Researcher: The target is a cyclophilin TM1367-like domain-containing protein, or possibly one domain of it: MLKKQGKNKISSQTGEDGGTQKIINISTGKFNFQVHLNETKTAEKLIKSLPVCSKINRWGDEIYFSIPVNADIENGVEEVDIGTVAFWPPGSAFCIFFGKTPASSSEKPRAASPVTVVGKIAADNDFAGIIEKLRETKSGQEITVSLL

The starting design is a 70-residue minibinder: MLRLLLLGILVRRLRRMIRRGAPRAATEAQAATVFKSLDQGMEQAGSEAERRAIRRYFHEFMRLMREFNQ

Backbone model:
Amino acid sequence: MLKKQGKNKISSQTGEDGGTQKIINISTGKFNFQVHLNETKTAEKLIKSLPVCSKINRWGDEIYFSIPVNADIENGVEEVDIGTVAFWPPGSAFCIFFGKTPASSSEKPRAASPVTVVGKIAADNDFAGIIEKLRETKSGQEITVSLL
Amino acid sequence: MLRLLLLGILVRRLRRMIRRGAPRAATEAQAATVFKSLDQGMEQAGSEAERRAIRRYFHEFMRLMREFNQ
């Protein structure tokens, strides 16, 4: 039995279920995918700002785009895994990593400066297919972020 | 070249802002400007000497952002 059914509603209990994540949808026109957000304050601010429409900036195997969120770094990291979604304070940018960037020193994605990890591409999507579609994106393309 | 000269100015301004404790929002805006200029410079670089110079500024930028975020 899925535990989500016993968890709905009142937000006064934290850690009760521990397994429920907020899910957002990201669309680039002809394809979309879901992201599971974590419980960072940054992720909470993002949810409150949805829906968001923005334009892609491409940086190696990363896309990033401005969102209407201001947040300081939470447990900042620079090296992340493929499929990581993060927030970069200097640009108020939502970042999606799918391979090496110009900052990488290994096969792992690397941000230009510390980011807050806010989630990851949902495992129940066609992960490899999503990564291939992301590699086809170009700067200037529209991107939309919404609640699922 | 003009792009490298501008980039040096932008990086030095970011450094000054970080070390003098400028407001965080203003410092982050300058950091975003520096990053955009680095990225555009690498895309438009016409020589390996220019690419090396831009990579040097990129490493300086990363070092400054580590300092800023400690």

Where do they meet?

Modeller: The binder's second and third helices lie against the target's strand residues W59, Y64 and W88, its helical P89 and P90, and loop residues including D72, E78, A112, S113 and P114. Every structure and binding effect here is predicted, with no binder made or tested.

Researcher: Each trial builds on the incumbent, the best design so far. The first replacement is F61R, in the binder's third helix, where phenylalanine grazes the target's W88 and A112. What happens?

Modeller: Predicted affinity is far lower, and no reliable pose emerges. Despite its light contact, F61 probably occupies a nonpolar space that poorly accommodates a charge.

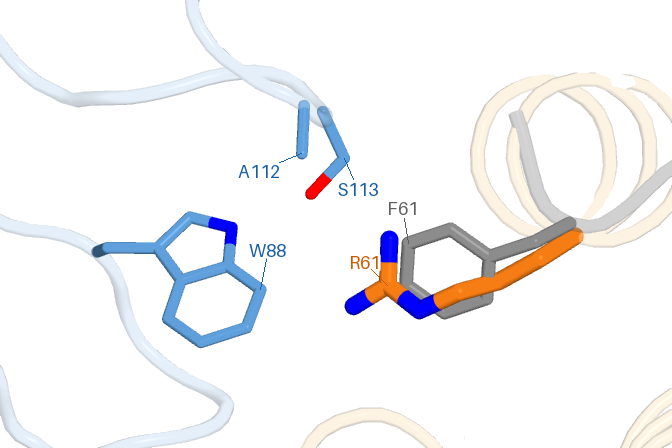
F61R laid onto the earlier pose near target W88, A112 and S113, with the old side chain gray, the new one orange and target residues blue. The close-ups each come from a single predicted structure, whose polar contacts are dashed; the description keeps to bonds found in a majority of the models.

Researcher: What about R24K with M62A? R24, in helix two, only brushes the target's D72, while M62, in helix three, rests on its A103.

Modeller: The pair is predicted to strengthen binding and becomes the incumbent. K24 packs against D72 and forms a salt bridge with it, while A62 lightly touches E78 and A112. The binder's F58 leaves A103, but its F61 settles against W88 and A112. A smaller residue at 62 may let the helix seat differently, though this trial cannot apportion the credit.

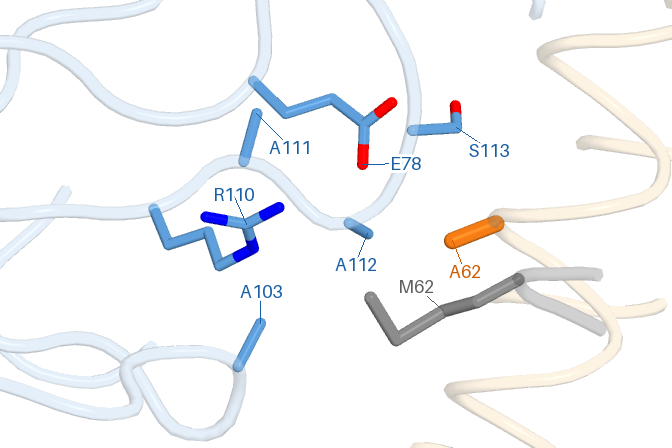
M62A with target E78, A103, R110, A111, A112 and S113.

Researcher: A31, in helix two, sits against the target's P90. How does A31E fare?

Modeller: It is expected to be a much weaker binder, with no dependable placement. Glutamate likely brings too much bulk and an unpartnered charge against the proline ring.

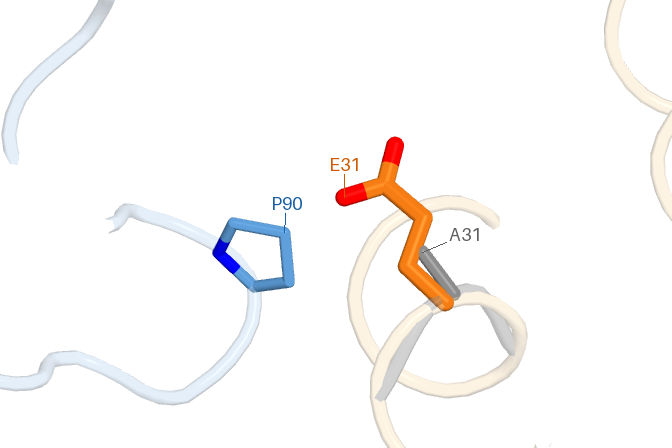
A31E laid onto the earlier pose beside target P90.

Researcher: In helix three, M65 packs against the target's S113. What does M65F do?

Modeller: It is predicted to weaken binding sharply, leaving the pose uncertain. A rigid ring may not fit where methionine can bend.

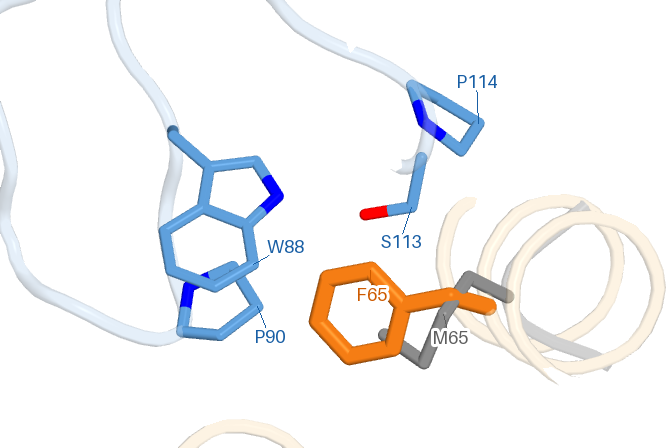
M65F laid onto the earlier pose among target W88, P90, S113 and P114.

Researcher: And M65L, at that same contact with S113?

Modeller: By the score it is far inferior. Leucine still meets S113, and the binder's D39 gains a hydrogen bond to the target's W59, so the contacts don't explain the loss. Methionine's slender, unbranched shape may matter.

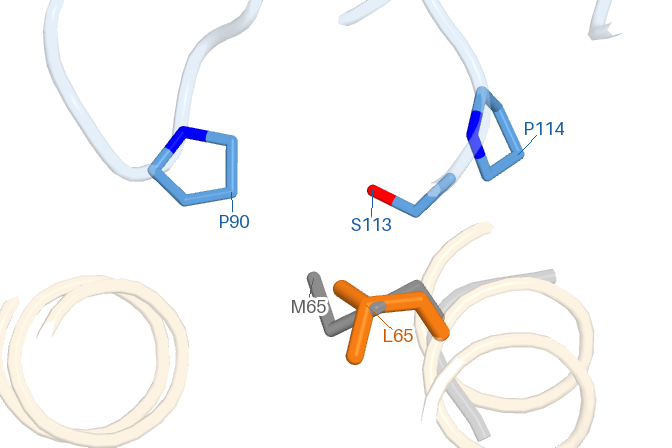
M65L with target P90, S113 and P114.

Researcher: F35, in helix two, nestles among the target's W59, Y64, W88 and A112. What comes of F35P?

Modeller: The variant is predicted to bind far worse and has no convincing pose. Proline removes the aromatic ring and lacks the backbone hydrogen-bond donor a helix relies on. Either could be responsible.

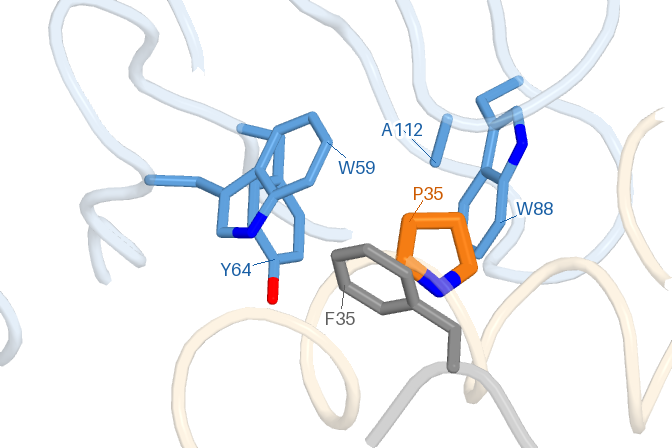
F35P laid onto the earlier pose with target W59, Y64, W88 and A112.

Researcher: K24R restores the original residue where lysine now forms a salt bridge with the target's D72. What is the result?

Modeller: Predicted affinity is higher, and this becomes the incumbent. Arginine keeps both the packing and the salt bridge, so the contacts show no clear cause, though its broad guanidinium group may pair better with the carboxylate. The design now differs from the start only by M62A, which isolates that replacement as a predicted gain.

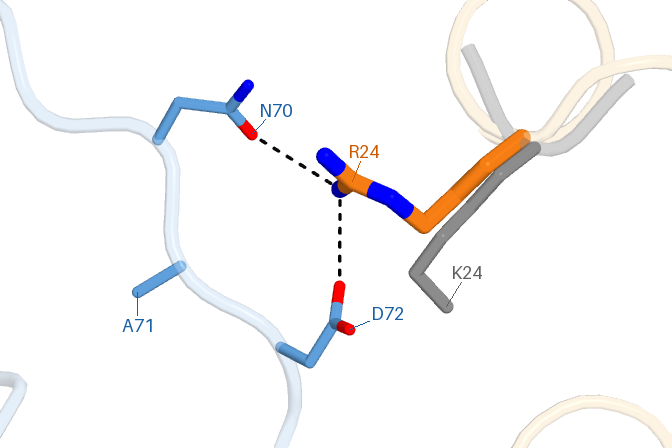
K24R with target N70, A71 and D72.

Researcher: How about F35M, replacing the ring that contacts the target's W59, Y64, W88 and A112?

Modeller: Binding is predicted to weaken greatly, and the binder cannot be placed with confidence. Methionine is nonpolar and comfortable in helices, so those qualities seem insufficient. This aromatic cluster probably needs a flat ring against it.

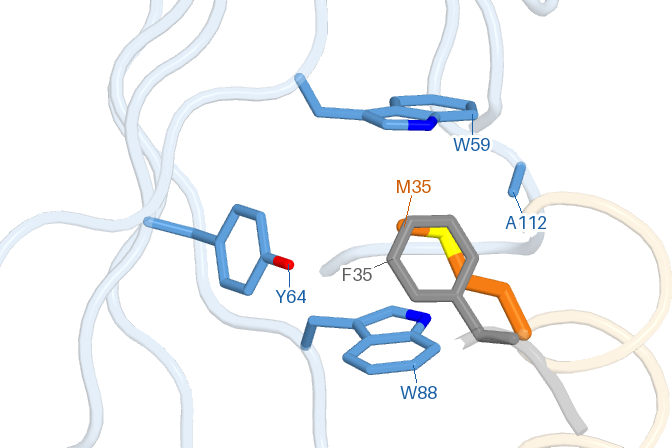
F35M with target W59, Y64, W88 and A112.

Researcher: A32, in helix two, also lies against the target's P90. What does A32N give?

Modeller: A design expected to be a far weaker binder, without a settled pose. Asparagine is larger, more polar and less suited to helices. As at 31, the close approach to P90 seems to favor a small side chain.

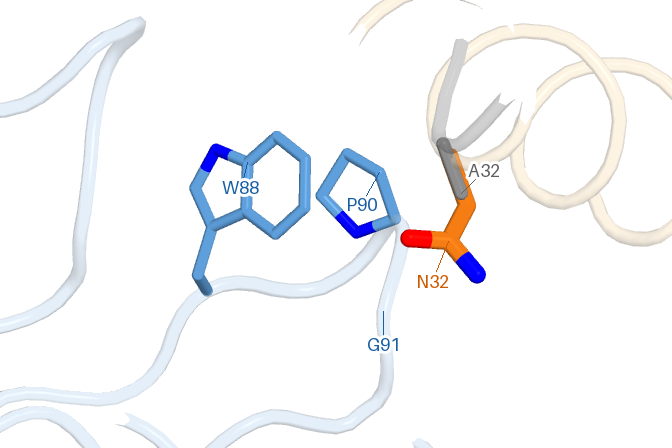
A32N with target W88, P90 and G91.

Researcher: In the incumbent, D39 of helix two hydrogen-bonds to the target's W59. What follows from D39E?

Modeller: Much lower predicted affinity. The pose changes, with E39 packing on W59 and hydrogen-bonding to Y64 instead. The charge is the same, so the extra carbon probably puts the carboxylate out of register with its former partner.

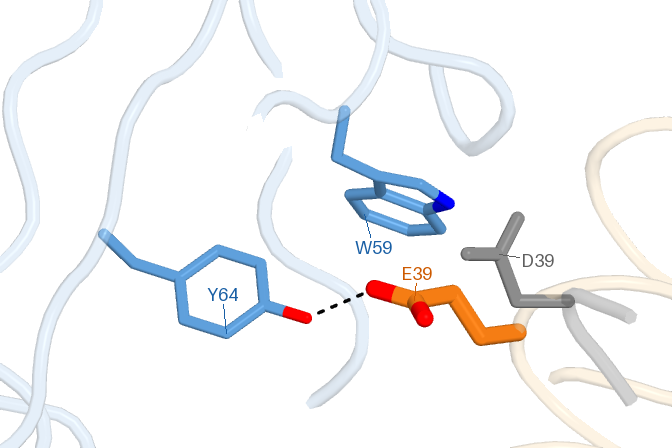
D39E with target W59 and Y64.

Researcher: Take M65E with R66K, both in helix three. M65 contacts the target's S113. R66 lies against its E78 and P114 and forms a salt bridge with E78, although the positive R110 is close.

Modeller: Together they are far inferior by the score, and no trustworthy pose results. Glutamate puts a charge at a packing position, and lysine may not reproduce arginine's contacts, but the two effects cannot be separated.

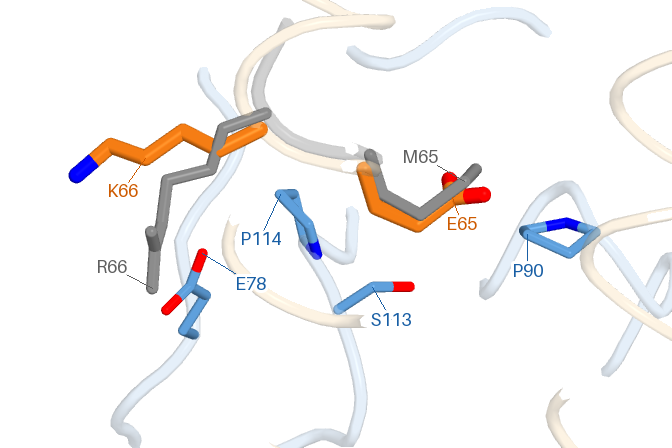
M65E and R66K with target E78, P90, S113 and P114.

Researcher: What about R66V alone, at that contact with the target's E78 and P114?

Modeller: It is predicted to bind much worse, with its placement unresolved. Valine is short, uncharged and a poor helix former. Any relief from repulsion by R110 apparently fails to offset losing the salt bridge.

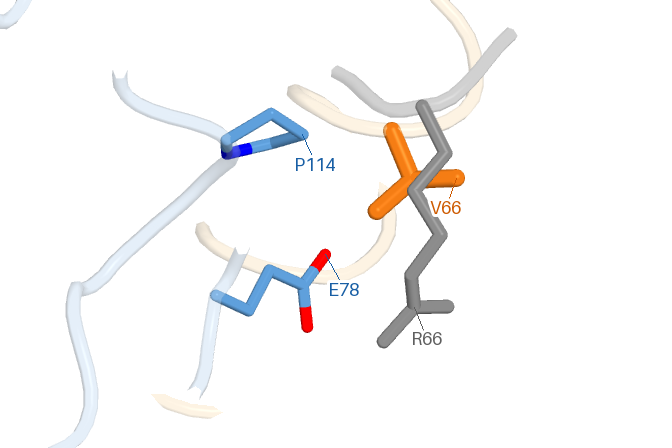
R66V with target E78 and P114.

Researcher: And R66H, putting a polar ring where arginine meets E78 and P114?

Modeller: Here too, predicted affinity is far lower. Histidine only skims E78, with neither the salt bridge nor the P114 contact. Being shorter and mostly neutral, it suggests that this position needs reach, positive charge or both.

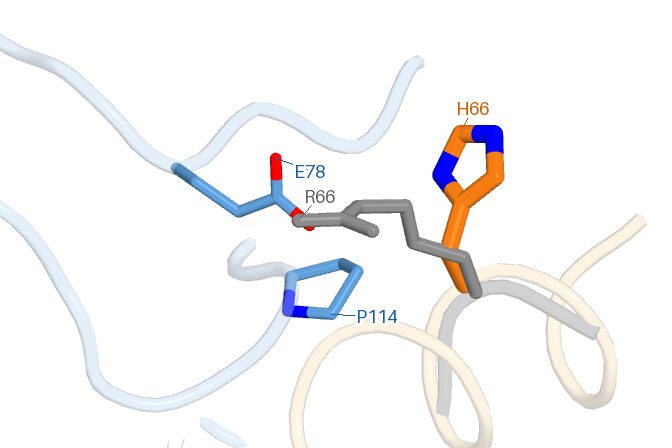
R66H with target E78 and P114.

Researcher: N69, near the end of helix three, now rests on the target's I73. How does N69D do?

Modeller: It is predicted to weaken binding substantially, and the pose is unreliable. The shape hardly changes, which points to charge. A carboxylate may be unwelcome beside nonpolar I73 and near the target's acidic residues.

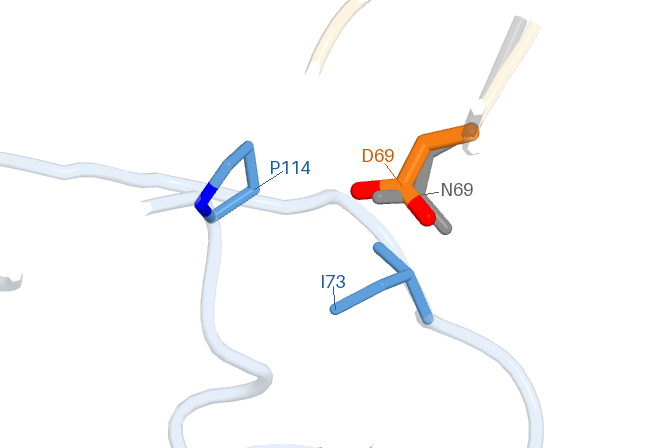
N69D with target I73 and P114.

Researcher: Consider D39E with A62G. D39 has its hydrogen bond to the target's W59, and A62 just touches its E78 and A112.

Modeller: That combination is expected to be a much weaker binder and yields no credible pose. Glycine could loosen the helix, but D39E alone already causes a large predicted loss, so glycine's share is unknown.

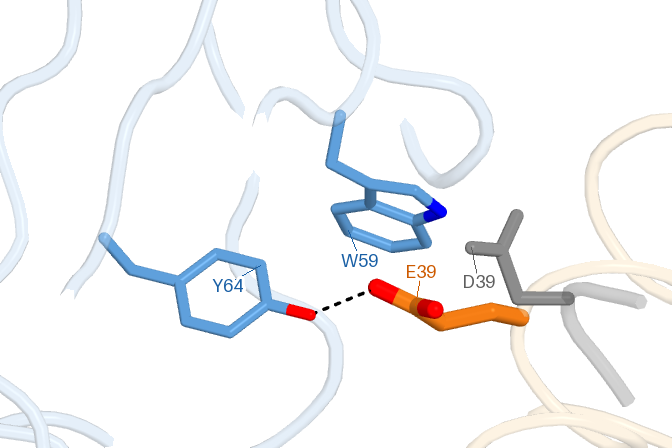
D39E with target W59 and Y64.

Researcher: E28, in helix two, packs against the target's P89 and P90 and lies close to its D72, another negative charge. What does E28Y do?

Modeller: It is superior by the score and becomes the incumbent. Tyrosine keeps both proline contacts, packs against D72 and hydrogen-bonds to it. The likely benefit is that repulsion gives way to attraction, while an aromatic face suits the proline rings.

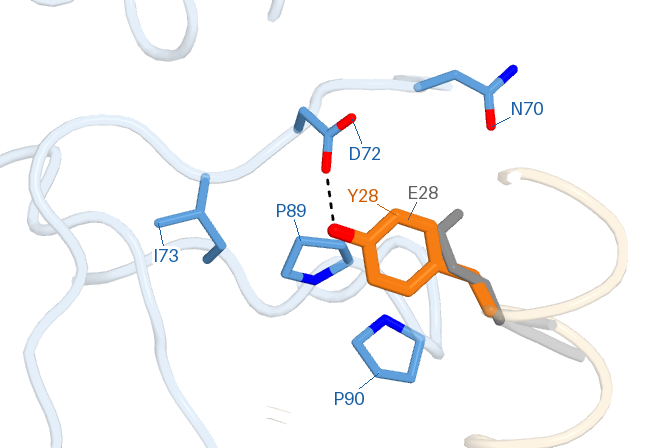
E28Y with target N70, D72, I73, P89 and P90.

Researcher: What of D39E with R66L? The old residues supply the hydrogen bond to the target's W59, the salt bridge to its E78 and the packing on its P114.

Modeller: The pair is predicted to bind worse, so the incumbent stays. E39 lies on W59 and hydrogen-bonds to Y64, while L66 packs against E78 without a salt bridge. The binder's N69 picks up P114, but its F61 loses W88. Giving up the original polar pairings probably costs more than the new contacts return, though neither replacement is isolated here.

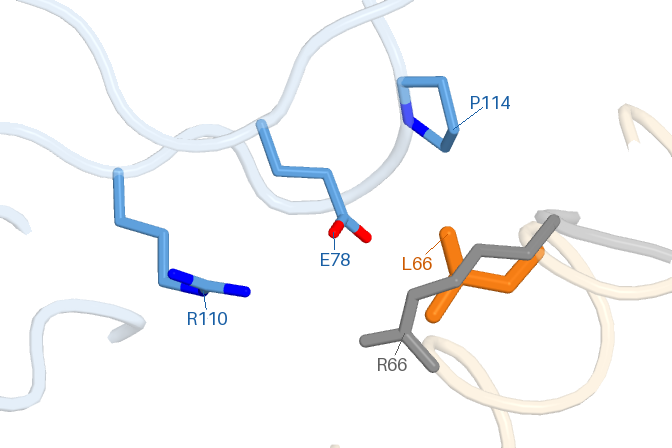
R66L with target E78, R110 and P114.

Researcher: Which design comes out best overall?

Modeller: The one carrying E28Y and M62A, with arginine restored at 24. It is predicted to bind far better than the start, and its modelled interface is confident. Its sequence is: MLRLLLLGILVRRLRRMIRRGAPRAATYAQAATVFKSLDQGMEQAGSEAERRAIRRYFHEFARLMREFNQ

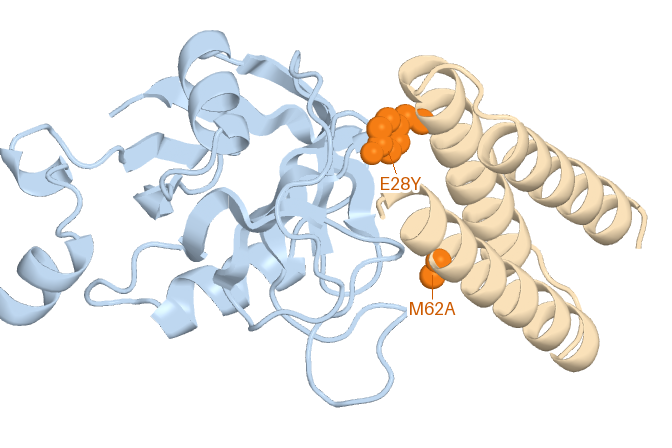
The final complex, with the target pale blue, the binder pale orange and the side chains that differ from the start as orange spheres.

Researcher: So what does this target want from a binder?

Modeller: The predictions favor a nonpolar core with well-matched polar contacts around it. In that core, the binder's F35 lies against the target's W59, Y64, W88 and A112, its F61 against W88, A112 and S113, and its M65 against S113, where flexibility seems valuable. Alanines suit 31 and 32, facing the target's P90, and alanine is preferred to methionine at 62.

Around the core, the binder's R24 and Y28 engage the target's D72, with the tyrosine also covering P89 and P90. The binder's short D39 hydrogen-bonds to W59, its long, positive R66 pairs with E78, and its neutral N69 rests on I73.

The predictions argue against losing the ring at 35, adding charge at 61, putting larger polar residues against P90, or placing acids at 28 or 69. Even conservative replacements such as M65L and D39E fare badly, so length and shape appear to matter as much as chemical class.